# Reading a nanobody interface on RuvC

The starting design is a 120-residue nanobody that lies side-on against the crossover junction endodeoxyribonuclease RuvC from the Patescibacteria group, using its framework as well as its loops. Every structure and binding outcome here comes from prediction, with nothing measured.

Target: MKMISIDPGYERLGLAVISKDKGKKEELVFSECFKTSAKLPHNERLTLIGDRIKEVIKKYKPELLATEKLFFSGNQKTAMLVAEARGVILYAGSSSGLPIFEYTPNEVKIAITGYGRSEKRQMIDMVKKLIVVDCKKSSDDEFDAIAIGLTHFAIQR

Starting nanobody: EVQLLESGGGEVQPGGSLRLSCAASGFTVSDYGMSWYRQAPGKQREWVSVILDSGDTFYAESVKGRFTISRDNAKNTLYLQMSSLRAEDTAVYYCARRNIYGPEGLSFSWGQGTLVTVKP

The two are predicted to dock like this:
């Protein structure tokens, strides 16, 4: 089974395609930190985000999309931009016929690390133990997307 | 062999209370992160609460202040005390042990589930 997992973001969007066969560990098929130019109009940046997600779905043919529920930040303007990007993520997945699964940040962190107060570094370290990742190419946003996908496979079968 | 056996589900009116139990065998509950999940018909399985091996507890926002997770190490049993129940709490509730990762990656061991129905 293949799935696409997405760490919501406006400036930076984490994407991962993960496969899991029964009785085997998860395998990372694709990951990327997708960015758009800050010089582009807002609507064009959202279009690029949606187009990239649909392109990855078309290429890898995942059977579902998993993403993170929106989490409040201290910056209201940034929170609105991430919420708009998340709307595009949901649209791209749903319009492509994918069932959508959502997980909270705490749920993902606890599932991956087993600790309620784990830091980002501890989560990244555990992801590296759970799945083979090219450390030279991978960003924090990619690890966040991978963590969502690993959480999905652990919880949903 | 790891086994998890949920009980205590049933029908209850809105505002009522139930206590779910999960009897564990084949391992010591205090050595693992132990969780409750729930699944309503046609919906994804969703996290409700966890008690970590440290004893620290965490809750989904939708149940904070209404649900309490606990364990009794002498009985090797996990509990979920539910109060102020609402229609949206209707689901099959599952006990889960977070496994230490192995050849199959990250996994949970699951019980069979116990049905909670909140009806007026």
């Amino acid at each position: 089974m293949k799935m696409i997992s997405i760490d919501p973001g406006y400036e930076r969007l984490g994407l991962a395609v993960i496969s899991k066969d029964k009785g085997k560990k998860e395998e990372l098929v694709f990951s990327e930190c997708f960015k758009t130019s800050a010089k582009l109009p807002h609507n064009e940046r959202l279009t690029l985000i949606g187009d990239r997600i649909k392109e990855v779905i078309k290429k890898y043919k995942p059977e579902l999309l998993a993403t993170e529920k929106l989490f409040f930040s201290g910056n209201q303007k940034t929170a609105m931009l991430v919420a708009e990007a998340r709307g595009v993520i949901l649209y791209a997945g749903s319009s492509s016929g994918l069932p959508i699964f959502e997980y909270t940040p705490n749920e993902v962190k606890i599932a991956i690390t087993g600790y309620g107060r784990s830091e980002k570094r501890q989560m990244i370290d555990m992801v590296k133990k759970l799945i083979v990742v090219d450390c030279k190419k991978s960003s924090d946003d990619e690890f966040d997307a991978i963590a969502i996908g690993l959480t999905h496979f652990a919880i949903q079968r | 062999e790891v086994q998890l056996l949920e009980s205590g589900g049933g029908e209850v009116q809105p505002g009522g209370s139930l206590r779910l139990s999960c009897a564990a065998s084949g391992f010591t509950v205090s050595d693992y992160g132990m969780s409750w999940y729930r699944q309503a018909p046609g919906k994804q399985r969703e996290w409700v609460s966890v008690i970590l091996d440290s004893g620290d507890t965490f809750y989904a926002e939708s149940v904070k202040g209404r649900f309490t997770i606990s364990r009794d190490n002498a009985k090797n049993t996990l509990y979920l005390q539910m109060s102020s129940l609402r229609a949206e709490d209707t689901a099959v509730y599952y006990c889960a042990r977070r496994n230490i990762y192995g050849p199959e990656g990250l996994s949970f061991s699951w019980g069979q589930g116990t049905l909670v129905t909140v009806k007026p």

Numbering is sequential along each chain, and residues are the nanobody's unless assigned to RuvC or the target.

Framework Tyr37, Arg45 and Trp110 gather around RuvC Ile155, while Gln44 meets a target strand at Phe101 and Glu102. Trp47 and CDR2 Val50 cover RuvC Ile110, and Leu52 and Phe58 follow the target's Gly114–Gly116 loop. In CDR3, Arg98 hydrogen-bonds to the backbone of RuvC Ala111 and Ile112, while Leu106 and Phe108 rest against the target's helical Ala111 and Ala154.

## 1. p.Asp56Glu/p.Gly102Ile

The predicted outcome of p.Asp56Glu/p.Gly102Ile for target engagement is an improvement. In CDR2, Asp56 has no steady partner, whereas the longer glutamate forms a salt bridge with RuvC Arg117. In CDR3, Ile102 only grazes target Leu130, against which Tyr101 stops packing. The bridge is a plausible cause, though not isolated. Both edits carry forward as the incumbent, the best design so far.

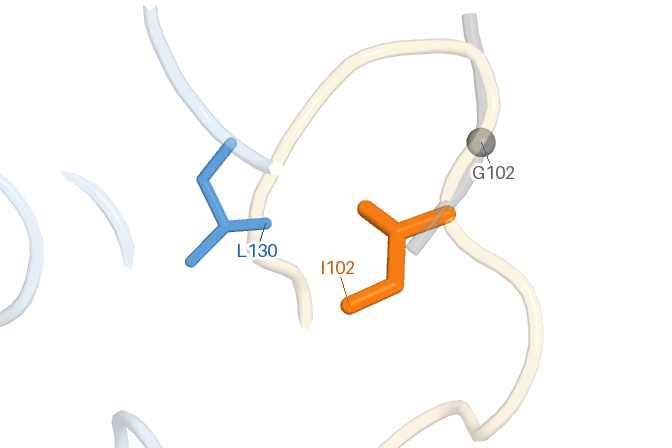
The p.Gly102Ile edit beside RuvC Leu130, with the old residue gray, the new orange and the target blue. The close-ups each come from a single predicted structure, whose polar contacts are dashed; the description keeps to bonds found in a majority of the models.

## 2. p.Glu56Ser/p.Arg98His/p.Glu104Gly

Given p.Glu56Ser/p.Arg98His/p.Glu104Gly, the candidate is expected to fall short of the incumbent in binding. Ser56 drops the salt bridge, and His98 exchanges arginine's backbone hydrogen bonds for a faint touch on RuvC Ile110. Position 104 in CDR3 is peripheral before and after, so the lost polar contacts seem the likelier cost.

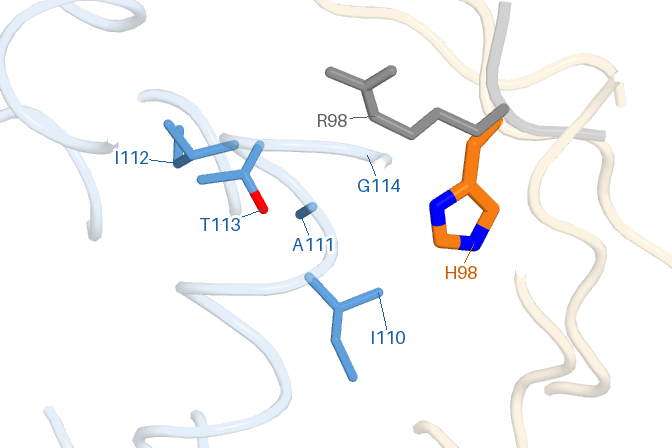
The p.Arg98His edit beside RuvC Ile110–Gly114.

## 3. p.Phe108Leu

Modelled with the target, the p.Phe108Leu candidate appears a weaker binder. Phenylalanine covers RuvC Ala111 and Ala154, but leucine just reaches the latter. Alanines project little from a helix, so covering both probably takes a broad side chain.

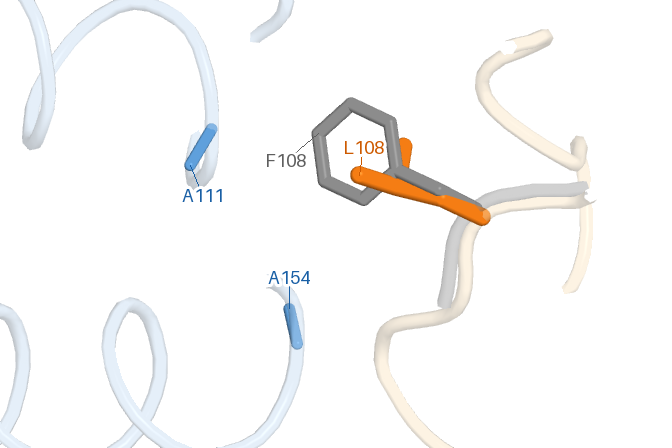
The p.Phe108Leu edit with RuvC Ala111 and Ala154.

## 4. p.Phe108Lys

For p.Phe108Lys, the computed outcome is a large loss of binding. The nanobody cannot be placed reliably, so lysine's contacts are unknown. Presumably the target's two alanines, well suited to a ring, offer nothing to offset burying a charge.

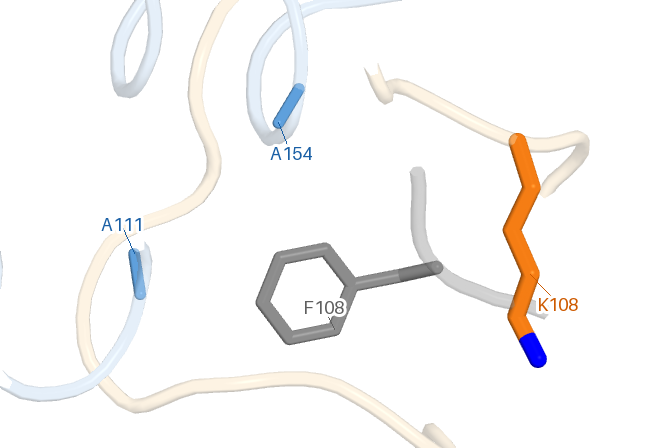
The p.Phe108Lys candidate laid onto the earlier pose, by RuvC Ala111 and Ala154.

## 5. p.Val50Trp/p.Arg98Ser

With p.Val50Trp/p.Arg98Ser, binding is expected to fall far below the incumbent's. Tryptophan meets RuvC Ile110 as valine does, but Ser98 loses all of arginine's contacts along target Ala111–Gly114. A new backbone hydrogen bond from Glu104 to RuvC Lys20 does not compensate. Serine looks too short, although tryptophan's bulk may also hurt.

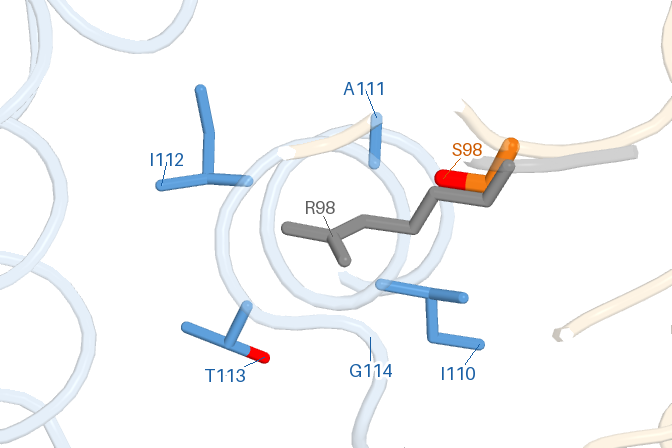
The p.Arg98Ser edit facing RuvC Ile110–Gly114.

## 6. p.Glu104Gly/p.Gly105Thr/p.Leu106Arg

In the modelled complex, p.Glu104Gly/p.Gly105Thr/p.Leu106Arg seems a much weaker binder. None of these CDR3 positions keeps a steady contact. Glu104 and Gly105 have little to lose, but Leu106 sits against RuvC Ala111, Leu130 and Ala154, a nonpolar patch that probably rejects arginine.

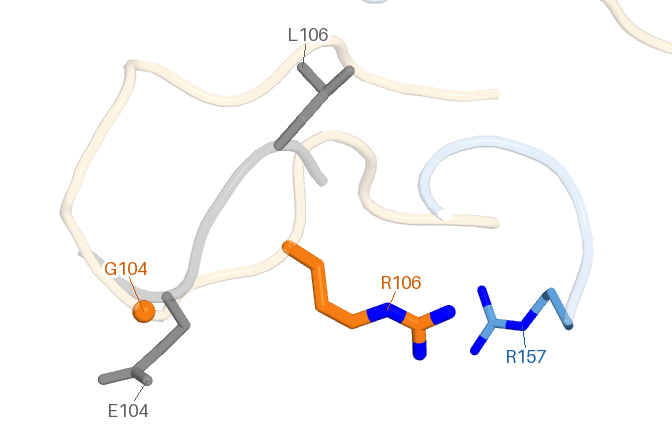
The p.Leu106Arg/p.Glu104Gly edits with RuvC Arg157, the old binder laid onto the new pose.

## 7. p.Phe58Asn/p.Arg98Ile/p.Phe108Val

The predicted result of p.Phe58Asn/p.Arg98Ile/p.Phe108Val is a large loss of engagement. No dependable complex emerges. The edits remove a ring from RuvC Ile110 and Gly116, another from the target's alanine pair, and arginine's hydrogen-bond donors, so the blame cannot be apportioned.

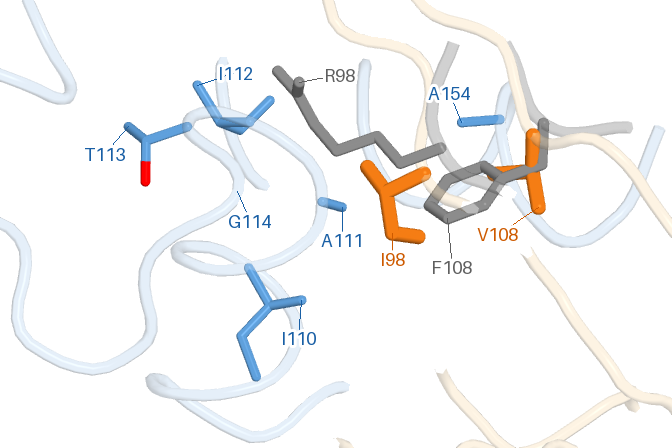
The p.Arg98Ile/p.Phe108Val edits with RuvC Ile110–Gly114 and Ala154.

## 8. p.Leu52Asn

Given p.Leu52Asn, the candidate is expected to far surpass the incumbent in binding. Both side chains lie against RuvC Tyr115, so the local contact does not explain the gain. Elsewhere, Trp47 and Glu104 add backbone hydrogen bonds to target Glu107 and Lys20 respectively, Arg98 settles against RuvC Thr113, and Phe58 leaves target Ile110. A small amide may suit the exposed backbone of this glycine-rich target loop better than leucine does. This becomes the incumbent.

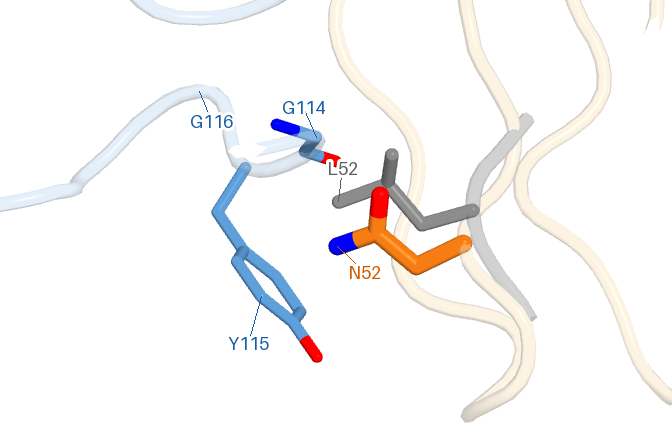
The p.Leu52Asn edit against RuvC Gly114, Tyr115 and Gly116.

## 9. p.Gly105Arg

The modelled p.Gly105Arg candidate looks a weaker binder. Glycine skims RuvC Lys25 and Glu26, arginine skims target Lys25 and Leu130, and neighbouring Glu104 loses its backbone bond to RuvC Lys20. Either CDR3 needs glycine's flexibility here, or a positive charge sits poorly near those lysines, or perhaps both.

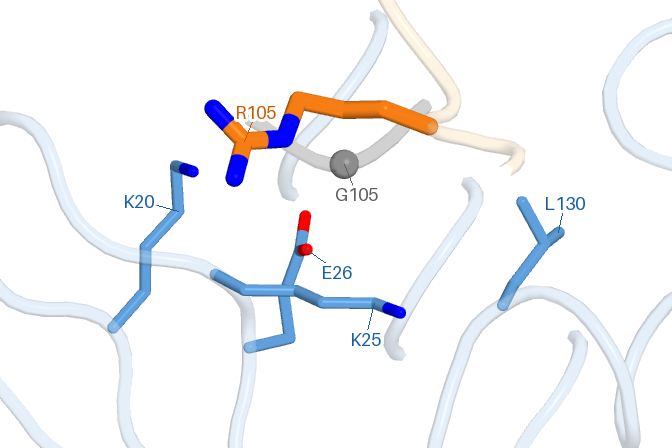
The p.Gly105Arg edit among RuvC Lys20, Lys25, Glu26 and Leu130.

## 10. p.Ile102Val/p.Leu106Lys

The computed effect of p.Ile102Val/p.Leu106Lys on binding is a large loss. The candidate's placement is too uncertain to read. In the incumbent, Ile102 is marginal while Leu106 nestles among RuvC Ala111, Ile112, Leu130 and Ala154, making the charge at 106 the main suspect.

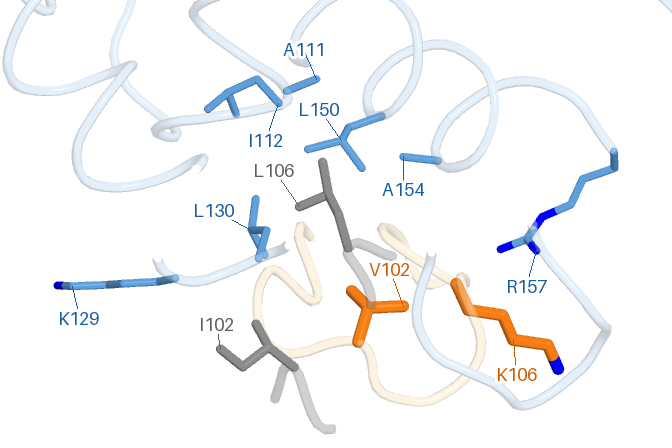
The p.Ile102Val/p.Leu106Lys candidate laid onto the earlier pose, near RuvC Ala111, Ile112, Lys129, Leu130 and Ala154.

## 11. p.Glu56Ser/p.Phe58Asp/p.Arg98His

With p.Glu56Ser/p.Phe58Asp/p.Arg98His, the candidate is expected to roughly equal the incumbent in binding. Glu56 by now only brushes RuvC Arg117, so serine forfeits little. Asp58 trades the ring's packing against target Gly116 and Arg117 for a hydrogen bond to RuvC Asn106. His98 leans on target Ile110 and bonds to its backbone, perhaps standing in for arginine's lost bonds. The incumbent stays.

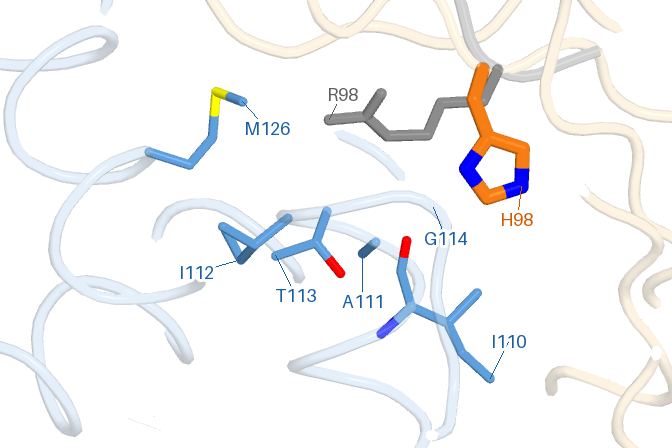
The p.Arg98His edit with RuvC Ile110–Gly114 and Met126.

## 12. p.Asn52Gln/p.Glu56Asp/p.Phe58Asp

Modelled on RuvC, p.Asn52Gln/p.Glu56Asp/p.Phe58Asp seems much the same as a binder. Gln52 stays against target Tyr115 and adds a hydrogen bond to the backbone of RuvC Gly114. Asp56 has no steady partner, and Asp58 makes only light contacts in place of the ring's. Gains and losses may cancel, and the edits are not kept.

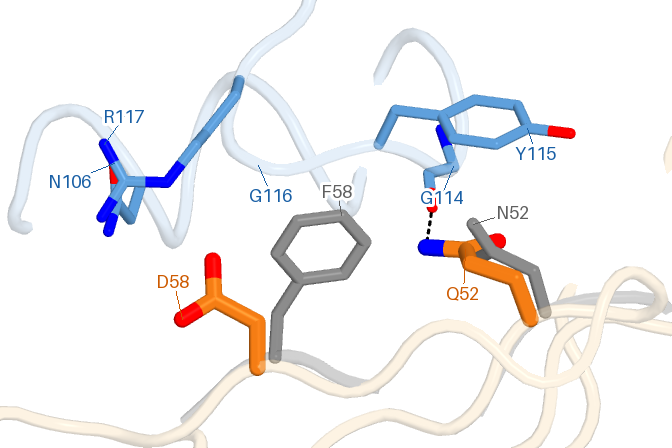
The p.Phe58Asp/p.Asn52Gln edits with RuvC Asn106 and Gly114–Arg117.

## 13. p.Val50Leu/p.Phe58Asp/p.Ile102Gly

The predicted outcome of p.Val50Leu/p.Phe58Asp/p.Ile102Gly is improved engagement. Leu50 keeps valine's contact with RuvC Ile110 and may fill the space better. Asp58 replaces ring packing with loose contacts around target Asn106 and Arg117, while position 102 stays marginal. The contacts single out no cause, and all three edits enter the incumbent.

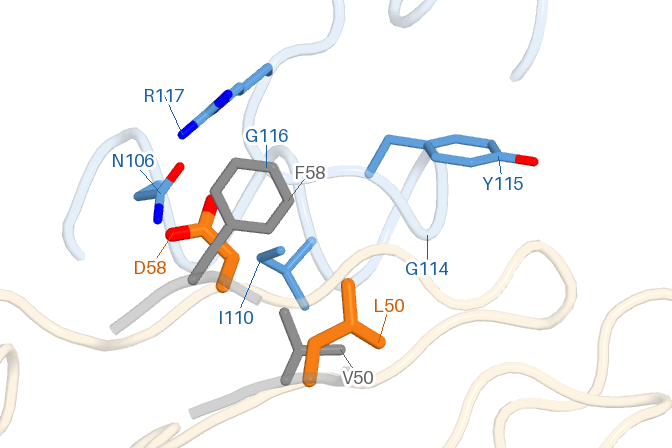
The p.Phe58Asp/p.Val50Leu edits with RuvC Asn106, Ile110 and Gly114–Arg117.

## 14. p.Asn52Leu/p.Arg98His

Given p.Asn52Leu/p.Arg98His, expected binding falls well short of the incumbent's, a large drop. Leu52 still meets RuvC Tyr115, but His98 makes no backbone bond and Leu106 slips off target Ala111, although Glu56 regains its salt bridge. Reversing candidate 8 probably costs much on its own. Histidine also lacks that bond in candidate 2, again alongside Leu52, so its fit may depend on position 52.

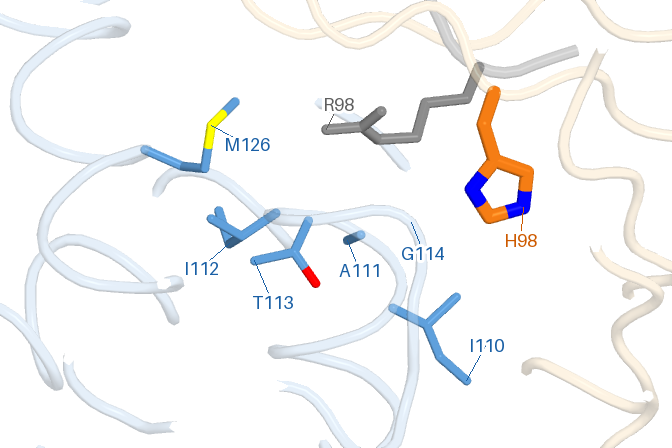
The p.Arg98His edit near RuvC Ile110–Gly114 and Met126.

## 15. p.Pro103Tyr/p.Ser107Val/p.Phe108Val

As modelled, p.Pro103Tyr/p.Ser107Val/p.Phe108Val appears a far weaker binder. Tyr103 loses proline's main-chain hydrogen bond with RuvC Lys25, and Val107 loses a slight touch on target Ala154. Val108 keeps RuvC Ala154, but both it and Leu106 leave target Ala111. This fits a need for a large residue at 108, though all three CDR3 edits may contribute.

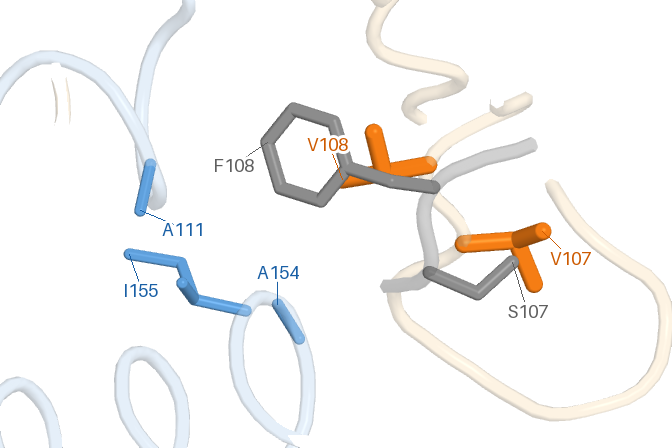
The p.Phe108Val/p.Ser107Val edits with RuvC Ala111, Ala154 and Ile155.

## 16. p.Leu50Val/p.Asn52Leu/p.Glu104Gly

For p.Leu50Val/p.Asn52Leu/p.Glu104Gly, the computed outcome is a loss of binding. Positions 50 and 52 keep their partners. The incumbent's Glu104 now makes a salt bridge with RuvC Lys20 and hydrogen bonds with target Lys20 and Gly23, all of which glycine surrenders. New bridges from Glu56 and Asp58 to RuvC Arg117 do not rescue the candidate, and the return of Leu52 may matter as much as the missing glutamate.

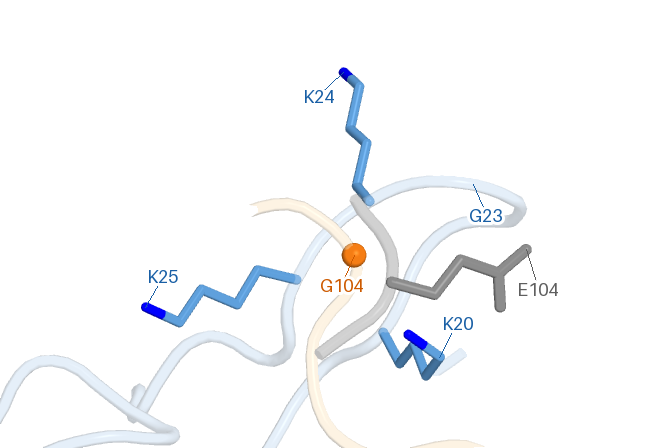
The p.Glu104Gly edit beside RuvC Lys20 and Gly23–Lys25.

## 17. p.Gly105Lys/p.Leu106Arg

With p.Gly105Lys/p.Leu106Arg, the candidate is expected to bind far less well than the incumbent. Lys105 finds no steady partner, and Glu104 loses its backbone bond to RuvC Lys20. Arg106 abandons leucine's nonpolar patch and lies near target Arg157, plausibly adding repulsion to lost packing.

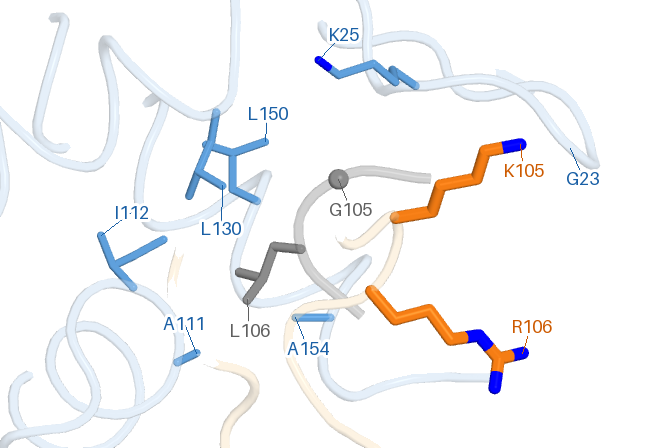
The p.Leu106Arg/p.Gly105Lys edits with RuvC Lys25, Ala111, Ile112, Leu130 and Ala154.

## What RuvC asks of a binder

The best design is candidate 13, which differs from the start by p.Val50Leu/p.Leu52Asn/p.Asp56Glu/p.Phe58Asp. It is predicted to bind far better, with a confidently modelled interface.

Final nanobody: EVQLLESGGGEVQPGGSLRLSCAASGFTVSDYGMSWYRQAPGKQREWVSLINDSGETDYAESVKGRFTISRDNAKNTLYLQMSSLRAEDTAVYYCARRNIYGPEGLSFSWGQGTLVTVKP

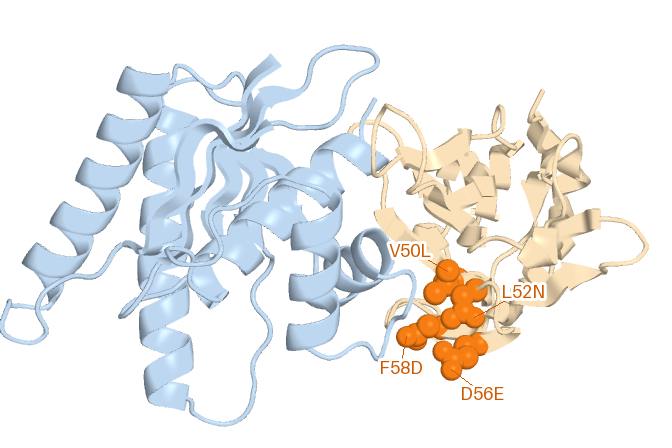
The final complex, with RuvC pale blue, the nanobody pale orange and side chains changed from the start as orange spheres.

The predictions favor a nonpolar centre, with Leu106 and the broad Phe108 ring over RuvC Ala111 and Ala154, and an aliphatic residue at 50 against target Ile110. Framework Tyr37, Gln44, Arg45, Trp47 and Trp110 complete the surface, though no edit tests them.

Around that centre they favor polar groups. Asparagine at 52 gives the clearest isolated gain, and glutamine appears tolerated in combination. Position 98 seems to need a donor that reaches the target backbone, which arginine supplies more dependably than histidine. Pro103, Glu104 and Gly105 suit the target's lysine-rich edge, while 56 and 58 are more permissive, and a bridge to RuvC Arg117 guarantees nothing.

They disfavor leucine at 52, smaller side chains at 108, and positive charge at 105, 106 or 108, with the evidence for 106 coming only from combined edits.